Scientist: The target is an HPt domain-containing protein from Leucothrix: MDDLLDTATFDGMKELLEDEFPSFLEMFFSENQDALDRIKTGLSDSNADEIRAAAHNLKSSTGYLGAMKLSELAKHMEEKAAAGDISGLDSVYTQAQTMLDTIKTQVS

The starting nanobody, numbered sequentially along its chain, is: DVQLQESGGGLVQAGGSLRLSCAASGSIDDLFLLGWWRQAPGKEREFVARIVSSGFIRLADSVKGRFTISIDSAENTLALQMNRLKPEDTAVYYCFAYKGTEYWGQGTQVTVSS

Folding the sequences together gives this model.
Amino acid sequence: MDDLLDTATFDGMKELLEDEFPSFLEMFFSENQDALDRIKTGLSDSNADEIRAAAHNLKSSTGYLGAMKLSELAKHMEEKAAAGDISGLDSVYTQAQTMLDTIKTQVS
Amino acid sequence: DVQLQESGGGLVQAGGSLRLSCAASGSIDDLFLLGWWRQAPGKEREFVARIVSSGFIRLADSVKGRFTISIDSAENTLALQMNRLKPEDTAVYYCFAYKGTEYWGQGTQVTVSS
């Protein structure tokens, strides 16, 4: 968990959200998976603006649980896509998907 | 670090309304969870309301239906709309934010007279 999640941030949100934390966690993974799916579609369609928008959402939502490495990948994809450059983003997308899957396994 | 400053407190008669605001020194949209706690004289600080930008809002049972919590991104403020105020609502109201660390404002006094 330390590698992909800041434990202090995760535990703090868990304490503050109390009995709503399971629902928040479910929404967290759903929203981040939706963002990754949009990035994948954007890569397939060569749609840099869609990749930029989806990466922006991924960057924002991953901070809530302290998933800072994943947030940095999202920031990288957002910045490249904003410049109209989607080269190499297939591999960055794959890394991001793997990180999200790993986080989901570790907290489920 | 985040600095929080409350405003909008004051004296109001029972049944009246007040709107509290909390200004943040950085972008309020970067904070993970925001809320309001209050402390009446001689009591422990107690939860009033919290909001996460993803739509998770909770209010204490004692204020449900009377208070509304919201974020104004354009003004960079957290708000607490307090309607149908009761003398039991008299307290110092504190703005709270969480971003891996807890941040508290200095508090604003709300006094509800009968």
């Amino acid at each position: 968990m330390d590698d992909l999640l800041d434990t202090a941030t995760f535990d703090g949100m868990k304490e503050l959200l109390e009995d709503e934390f399971p629902s928040f966690l479910e929404m967290f993974f759903s929203e981040n998976q939706d963002a990754l799916d949009r990035i994948k579609t954007g890569l397939s369609d060569s749609n840099a603006d869609e990749i930029r928008a989806a990466a922006h959402n991924l960057k924002s939502s991953t901070g809530y649980l302290g998933a800072m490495k994943l947030s940095e990948l999202a920031k990288h994809m957002e910045e490249k896509a904003a410049a109209g450059d989607i080269s190499g983003l297939d591999s960055v997308y794959t890394q991001a998907q793997t990180m999200l899957d790993t986080i989901k396994t570790q907290v489920s | 670090d985040v600095q929080l400053q409350e405003s909008g407190g004051g004296l109001v008669q029972a049944g009246g309304s007040l709107r509290l605001s909390c200004a943040a020194s950085g972008s309020i949209d970067d904070l993970f969870l925001l809320g309001w706690w209050r402390q009446a004289p001689g009591k422990e600080r107690e939860f009033v309301a919290r909001i996460v930008s993803s739509g998770f809002i909770r209010l204490a049972d004692s204020v449900k239906g009377r208070f509304t919590i919201s974020i104004d991104s354009a003004e960079n403020t957290l708000a607490l709309q307090m309607n149908r105020l009761k003398p039991e609502d008299t307290a110092v109201y504190y703005c709270f934010a969480y971003k891996g660390t807890e941040y508290w404002g200095q508090g604003t006094q709300v006094t509800v007279s009968s």

The structures are computed rather than measured, as is every judgment that a change raises, lowers or preserves binding.

Is binding lost with L33M+F56H+Y98K?

Colleague: Yes, predicted binding declines sharply, and the mutant has no reliable pose. In the starting design, binder Leu33 rests on target Leu16 and Leu17, and binder Phe56 on target Glu20, Ser23, Phe24 and Met27. Binder Tyr98 covers target Gly12, Met13 and Leu16 and hydrogen-bonds to the backbone of Ala8. Putting charged lysine and polar histidine on these largely greasy surfaces is plausibly costly.

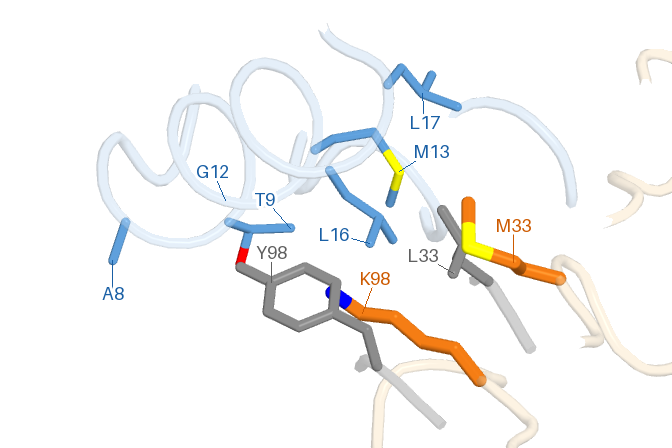
Y98K and L33M beside target Gly12, Met13, Leu16 and Leu17, with old side chains gray, new ones orange and target residues blue. Here and below, any dashes link polar atoms that lie close in one sampled model; only those that persist from model to model count as bonds in the text.

Scientist: Rate F32L+S54I as positive, negative, or null for affinity.

Colleague: Null, by the predictions, so the starting design remains the running best. Binder Phe32 in CDR1 touches target Thr9, Met13, Gly63 and Tyr64, while the smaller leucine keeps only Tyr64. Binder Ser54 grazes target Phe24 and Met27, and isoleucine finds no lasting contact. Binder Val52 gains packing on target Tyr64, which may offset the losses.

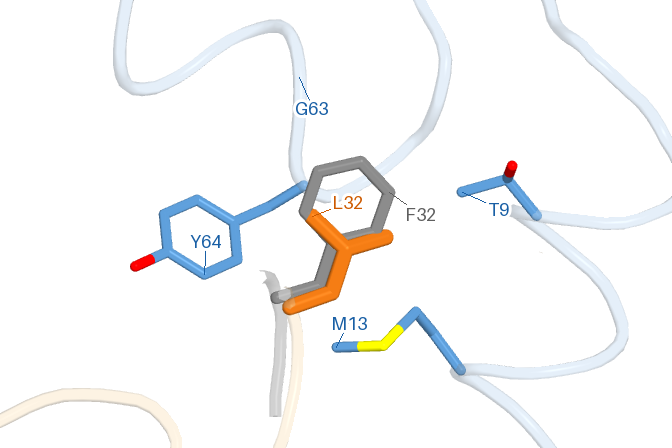
F32L near target Thr9, Met13, Gly63 and Tyr64.

Scientist: Would the L33V+R58W mutant bind the target weaker than the running best, or stronger?

Colleague: Much weaker, the modelling suggests, with no trustworthy placement. Binder Arg58 in CDR2 forms salt bridges with target Asp19 and Glu20, which neutral tryptophan cannot replace. Valine also has less reach than leucine toward target Leu16 and Leu17. Either loss could be responsible.

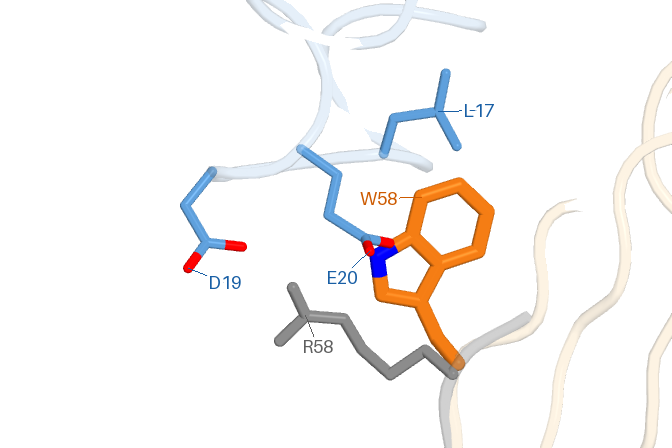
R58W laid onto the earlier pose, near target Leu17, Asp19 and Glu20.

Scientist: Can R50L+F56R be regarded as beneficial for engagement of the target?

Colleague: No, it is predicted to be strongly detrimental, and the complex is left uncertain. Binder Arg50 in CDR2 hydrogen-bonds to the backbone of target Leu16 and Leu17, packs against Leu17 and pairs with Glu20. Leucine could preserve only the packing. The new arginine at binder position 56 apparently does not compensate, and it removes the ring that lay against target Phe24.

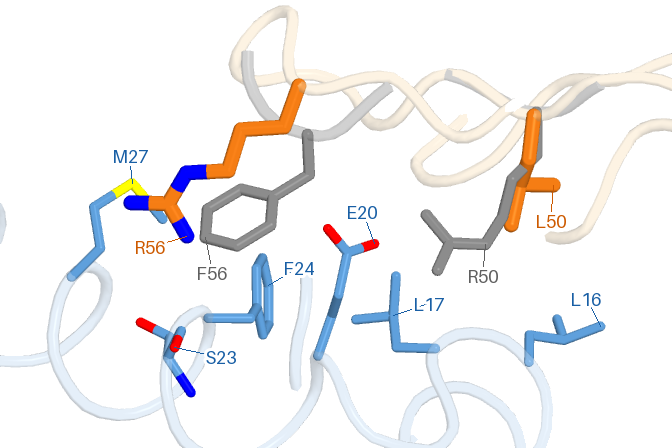
F56R and R50L laid onto the earlier pose, near target Leu16, Leu17, Glu20, Phe24 and Met27.

Scientist: Does L33F+S54N+F96M cost any binding?

Colleague: Yes, computed binding declines, and no dependable pose emerges. Binder Leu33 and CDR3's Phe96 both lean on target Leu16, whereas Ser54 contributes little contact. Both replacements near Leu16 are still hydrophobic, so I suspect that shape matters here as well as greasiness.

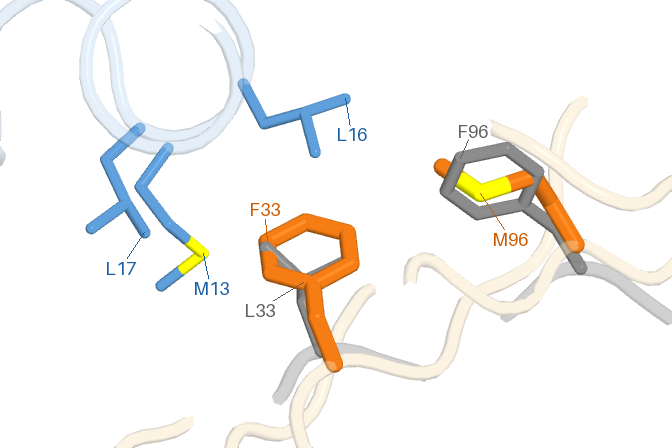
L33F and F96M near target Met13, Leu16 and Leu17.

Scientist: How would you rate V52F+S54N+E102D for affinity: positive, negative, or null?

Colleague: Strongly negative, as modelled. Binder Val52 only brushes target Leu17 and Phe24, Ser54 is similarly marginal, and Glu102 has no steady contact. Those contacts don't explain the drop, and the mutant cannot be placed with confidence. One possibility is that phenylalanine is too bulky for position 52.

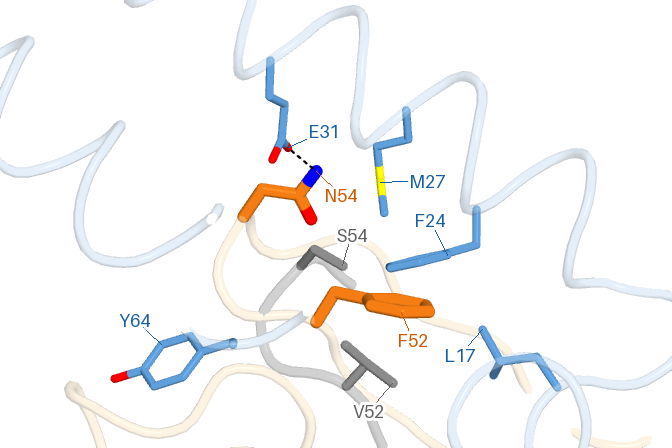
V52F and S54N near target Leu17, Phe24, Met27, Glu31 and Tyr64.

Scientist: Would S54A+F96A bind weaker than the running best, or stronger?

Colleague: Far weaker is the prediction, again without a settled pose. Alanine at binder position 96 removes the ring that packs against target Leu16, which could leave a gap. That seems a likelier cause than trimming the lightly engaged Ser54, though the two changes are not separated.

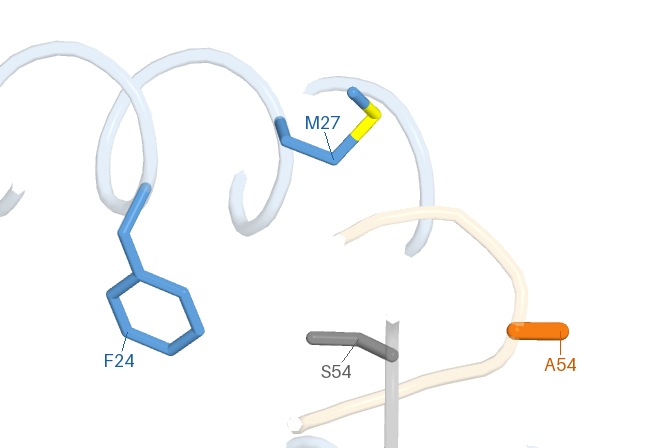
S54A near target Phe24 and Met27.

Scientist: Is R50T+G100E beneficial for engaging the target?

Colleague: No, it is expected to be very detrimental, and its docking is unresolved. Threonine is too short to reproduce binder Arg50's backbone hydrogen bonds and has no charge for target Glu20. Binder Gly100 in CDR3 just skims target Thr9, and glutamate there adds negative charge against an already acidic target. Both mutants that replace Arg50 fare badly, though each has another substitution.

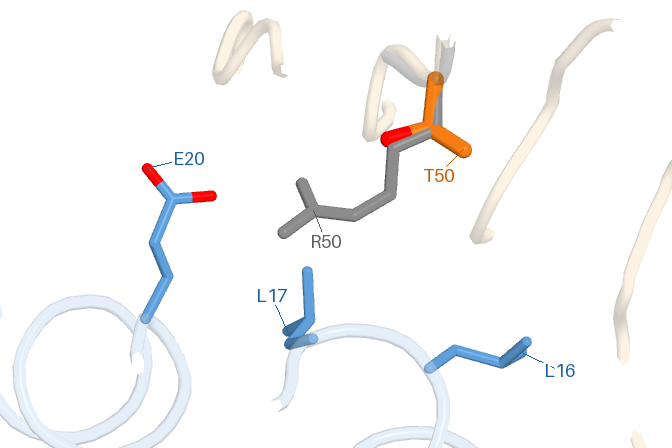
R50T laid onto the earlier pose, near target Leu16, Leu17 and Glu20.

Scientist: Is binding lost with L33G+S54G+Y98D?

Colleague: Yes, predicted binding falls steeply, with no credible arrangement of the pair. Glycine strips away the binder side chain that meets target Leu16 and Leu17, and aspartate puts a charge where tyrosine covered target Met13 and Leu16. The added glycines may also loosen CDR1 and CDR2.

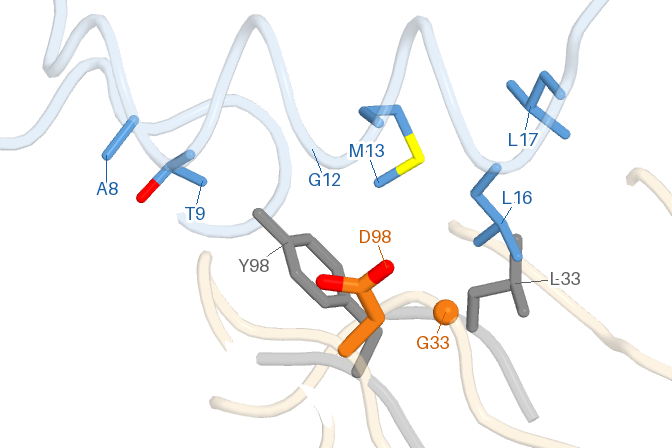
Y98D and L33G near target Gly12, Met13, Leu16 and Leu17.

Scientist: Rate L33I+F56S+Y98L for affinity: positive, negative, or null.

Colleague: Negative, according to the predictions, and the pose is doubtful. Serine gives up binder Phe56's broad contact with the helix carrying target Phe24 and Met27. Leucine at binder position 98 stays hydrophobic but lacks a flat ring to lie over target Gly12, and isoleucine shifts the branching beside target Leu16 and Leu17. Any of these could contribute.

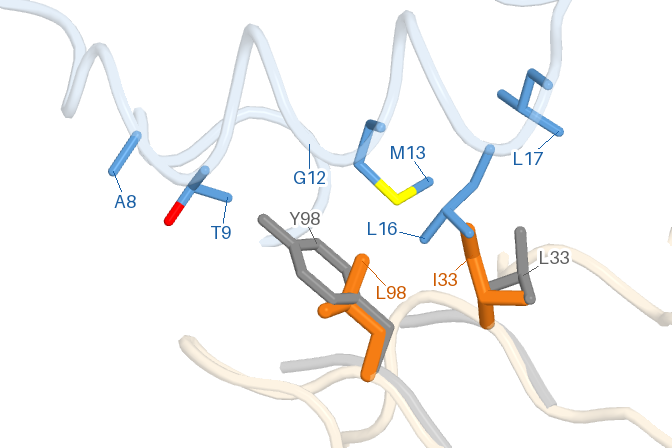
Y98L and L33I laid onto the earlier pose, near target Gly12, Met13, Leu16 and Leu17.

Scientist: Would the V52A+S53V+Y98F mutant bind weaker than the running best, or stronger?

Colleague: Much stronger, as computed, and it becomes the running best. Binder position 53 trades serine's hydrogen bond to target Tyr64 for valine's packing on both Phe24 and Tyr64. Binder Phe98 loses the hydrogen bond to target Ala8, but keeps Gly12, Met13 and Leu16 and adds Thr9. Binder Ala52 merely grazes target Leu17. I infer that nonpolar packing is worth more here than those hydrogen bonds, although no single substitution can take the credit.

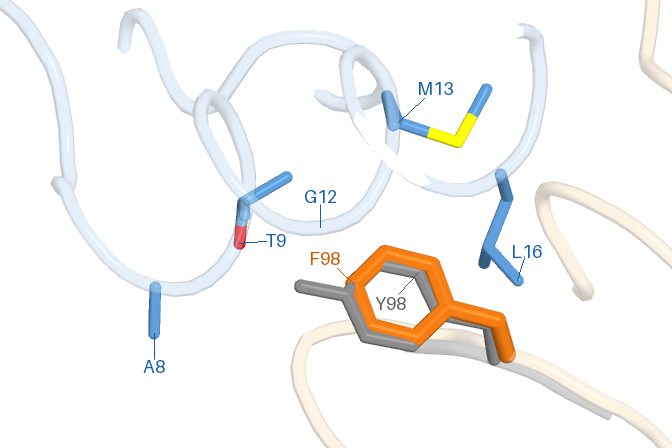
Y98F near target Ala8, Thr9, Gly12, Met13 and Leu16.

Scientist: Can V53I+F98R be regarded as beneficial for engagement?

Colleague: No, it is modelled as highly detrimental, with no convincing pose. Arginine brings a charge to the patch around target Met13 and Leu16 that binder Phe98 covers, echoing the lysine and aspartate mutants. Isoleucine might also crowd target Phe24 and Tyr64, but its own effect is unknown.

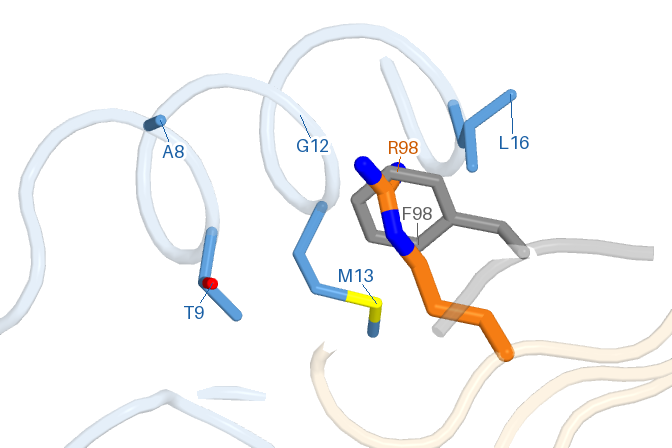
F98R near target Thr9, Gly12, Met13 and Leu16.

Scientist: Does binding decline with V53A+S54R?

Colleague: No, predicted binding improves, and this is the new running best. In the previous one, binder Ser54 touches target Met27 and hydrogen-bonds to Glu31. Arginine packs along both and forms a salt bridge with Glu31. Binder Ala53 keeps target Tyr64 but loses Phe24, while binder Leu33 picks up target Met13. The new charge pair plausibly outweighs the lost packing.

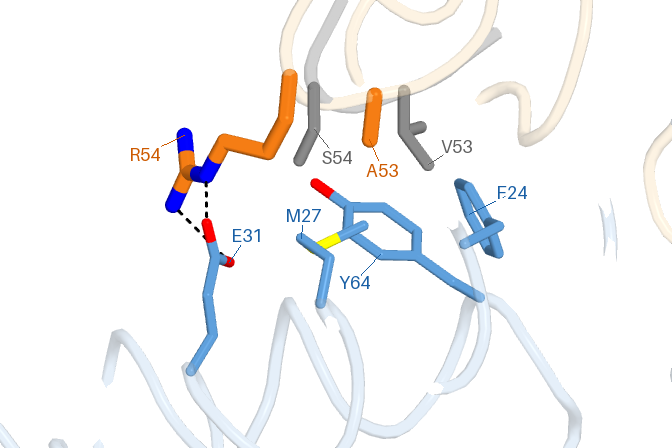
S54R and V53A near target Phe24, Met27, Glu31 and Tyr64.

Scientist: Is A53F+R54H+F56D positive, negative, or null for affinity?

Colleague: Heavily negative, the predictions say, and the binder shifts. Its Phe53 meets target Met27, Glu31 and Ser61 instead of Tyr64. Binder His54 hydrogen-bonds to target Glu31 without the salt bridge, and Asp56 retains only target Met27. Binder Phe32 and Phe47 find new contacts, but Phe32 leaves target Thr9 and Gly63, and Leu33 leaves target Leu16. A bulky ring at 53 and an acid near target Glu20 may both favor the displacement.

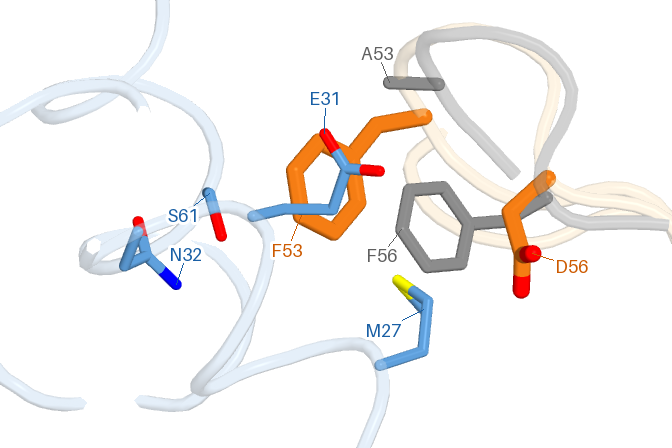
A53F and F56D near target Met27, Glu31, Asn32 and Ser61, with the old binder laid onto the new pose.

Scientist: Would F32L+A53V bind weaker than the running best, or stronger?

Colleague: Stronger, in the modelling, so it takes over as the running best. Binder Val53 regains target Phe24 alongside Tyr64, and binder Arg54 now reaches Tyr64 too. Binder Leu32 holds target Met13 and Tyr64 but gives up Thr9 and Gly63. Binder Leu33 also loses target Met13, and Phe56 loses target Met27. Since F32L was earlier part of a neutral pair, the restored valine is a tempting explanation, but it is not isolated.

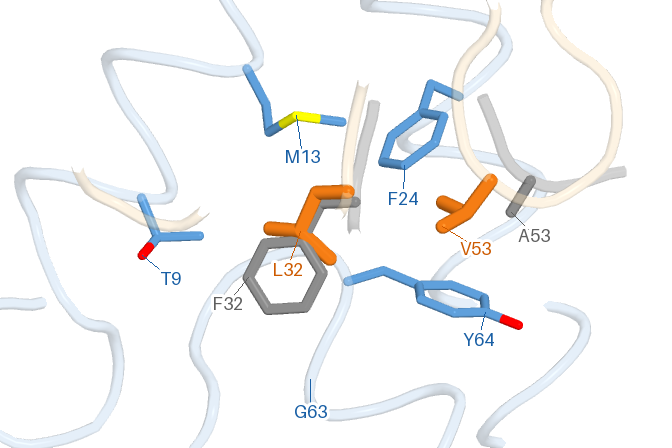
F32L and A53V near target Thr9, Met13, Phe24, Gly63 and Tyr64.

Scientist: Can F56L+F96V+G100R be regarded as beneficial for engaging the target?

Colleague: No, it is predicted to be severely detrimental, and the pose moves. Binder Arg100 gains a salt bridge with target Asp6 and a hydrogen bond to the backbone of Gly63, and Val96 still touches target Leu16. But binder Leu56 sits on target Met27 and Glu31 instead of Glu20, Ser23 and Phe24. Binder Leu33 swaps target Leu16 for Met13, and Arg50 loses its hold on target Leu17. The new contacts apparently do not repay those losses.

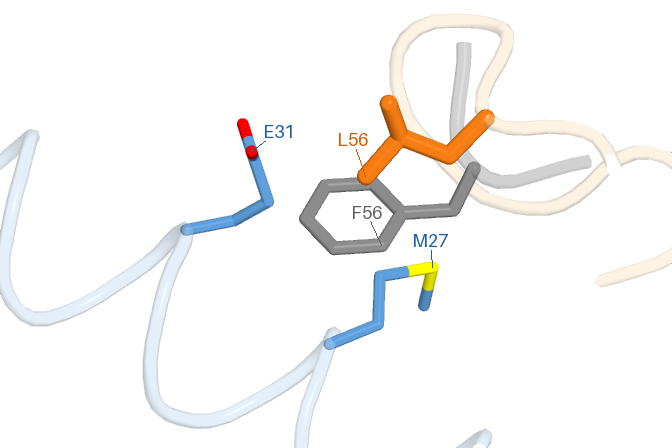
F56L near target Met27 and Glu31, with the old binder laid onto the new pose.

Scientist: Which design comes out best overall?

Colleague: The one carrying F32L+V52A+S53V+S54R+Y98F, which has a confidently modelled interface and is predicted to bind far better than the start: DVQLQESGGGLVQAGGSLRLSCAASGSIDDLLLLGWWRQAPGKEREFVARIAVRGFIRLADSVKGRFTISIDSAENTLALQMNRLKPEDTAVYYCFAFKGTEYWGQGTQVTVSS

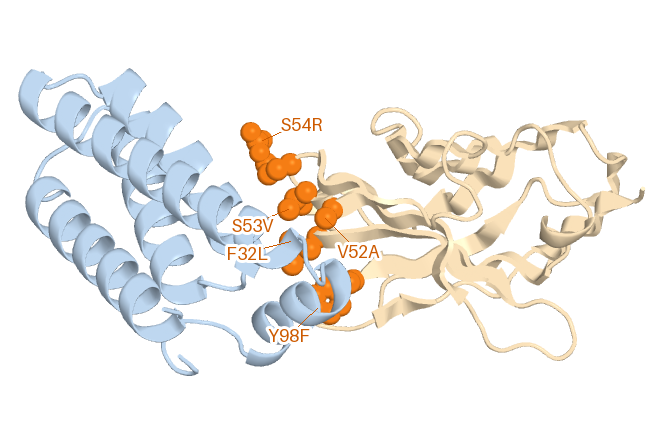
The whole final complex, with the target pale blue, the binder pale orange and side chains that differ from the start as orange spheres.

Scientist: What does this target want from a binder?

Colleague: The predictions favor well-fitted nonpolar packing bordered by positive charge. Binder Leu33, Phe96 and Phe98 cover the helix carrying target Met13, Leu16 and Leu17, with an uncharged aromatic ring preferred at 98. Binder Leu32 and the compact Val53 meet target Tyr64, while Val53 and the aromatic Phe56 share target Phe24. Arginines answer the target's acids: Arg50 pairs with Glu20 and also grips the backbone of Leu17, Arg58 pairs with Asp19, and Arg54 with Glu31.

Every mutant combines substitutions, so the warnings are inferences. The predictions disfavor removing those arginines, placing a charge at binder position 56 or 98, putting large rings at 52 or 53, and reshaping or shrinking the side chains at 33, 56 and 96.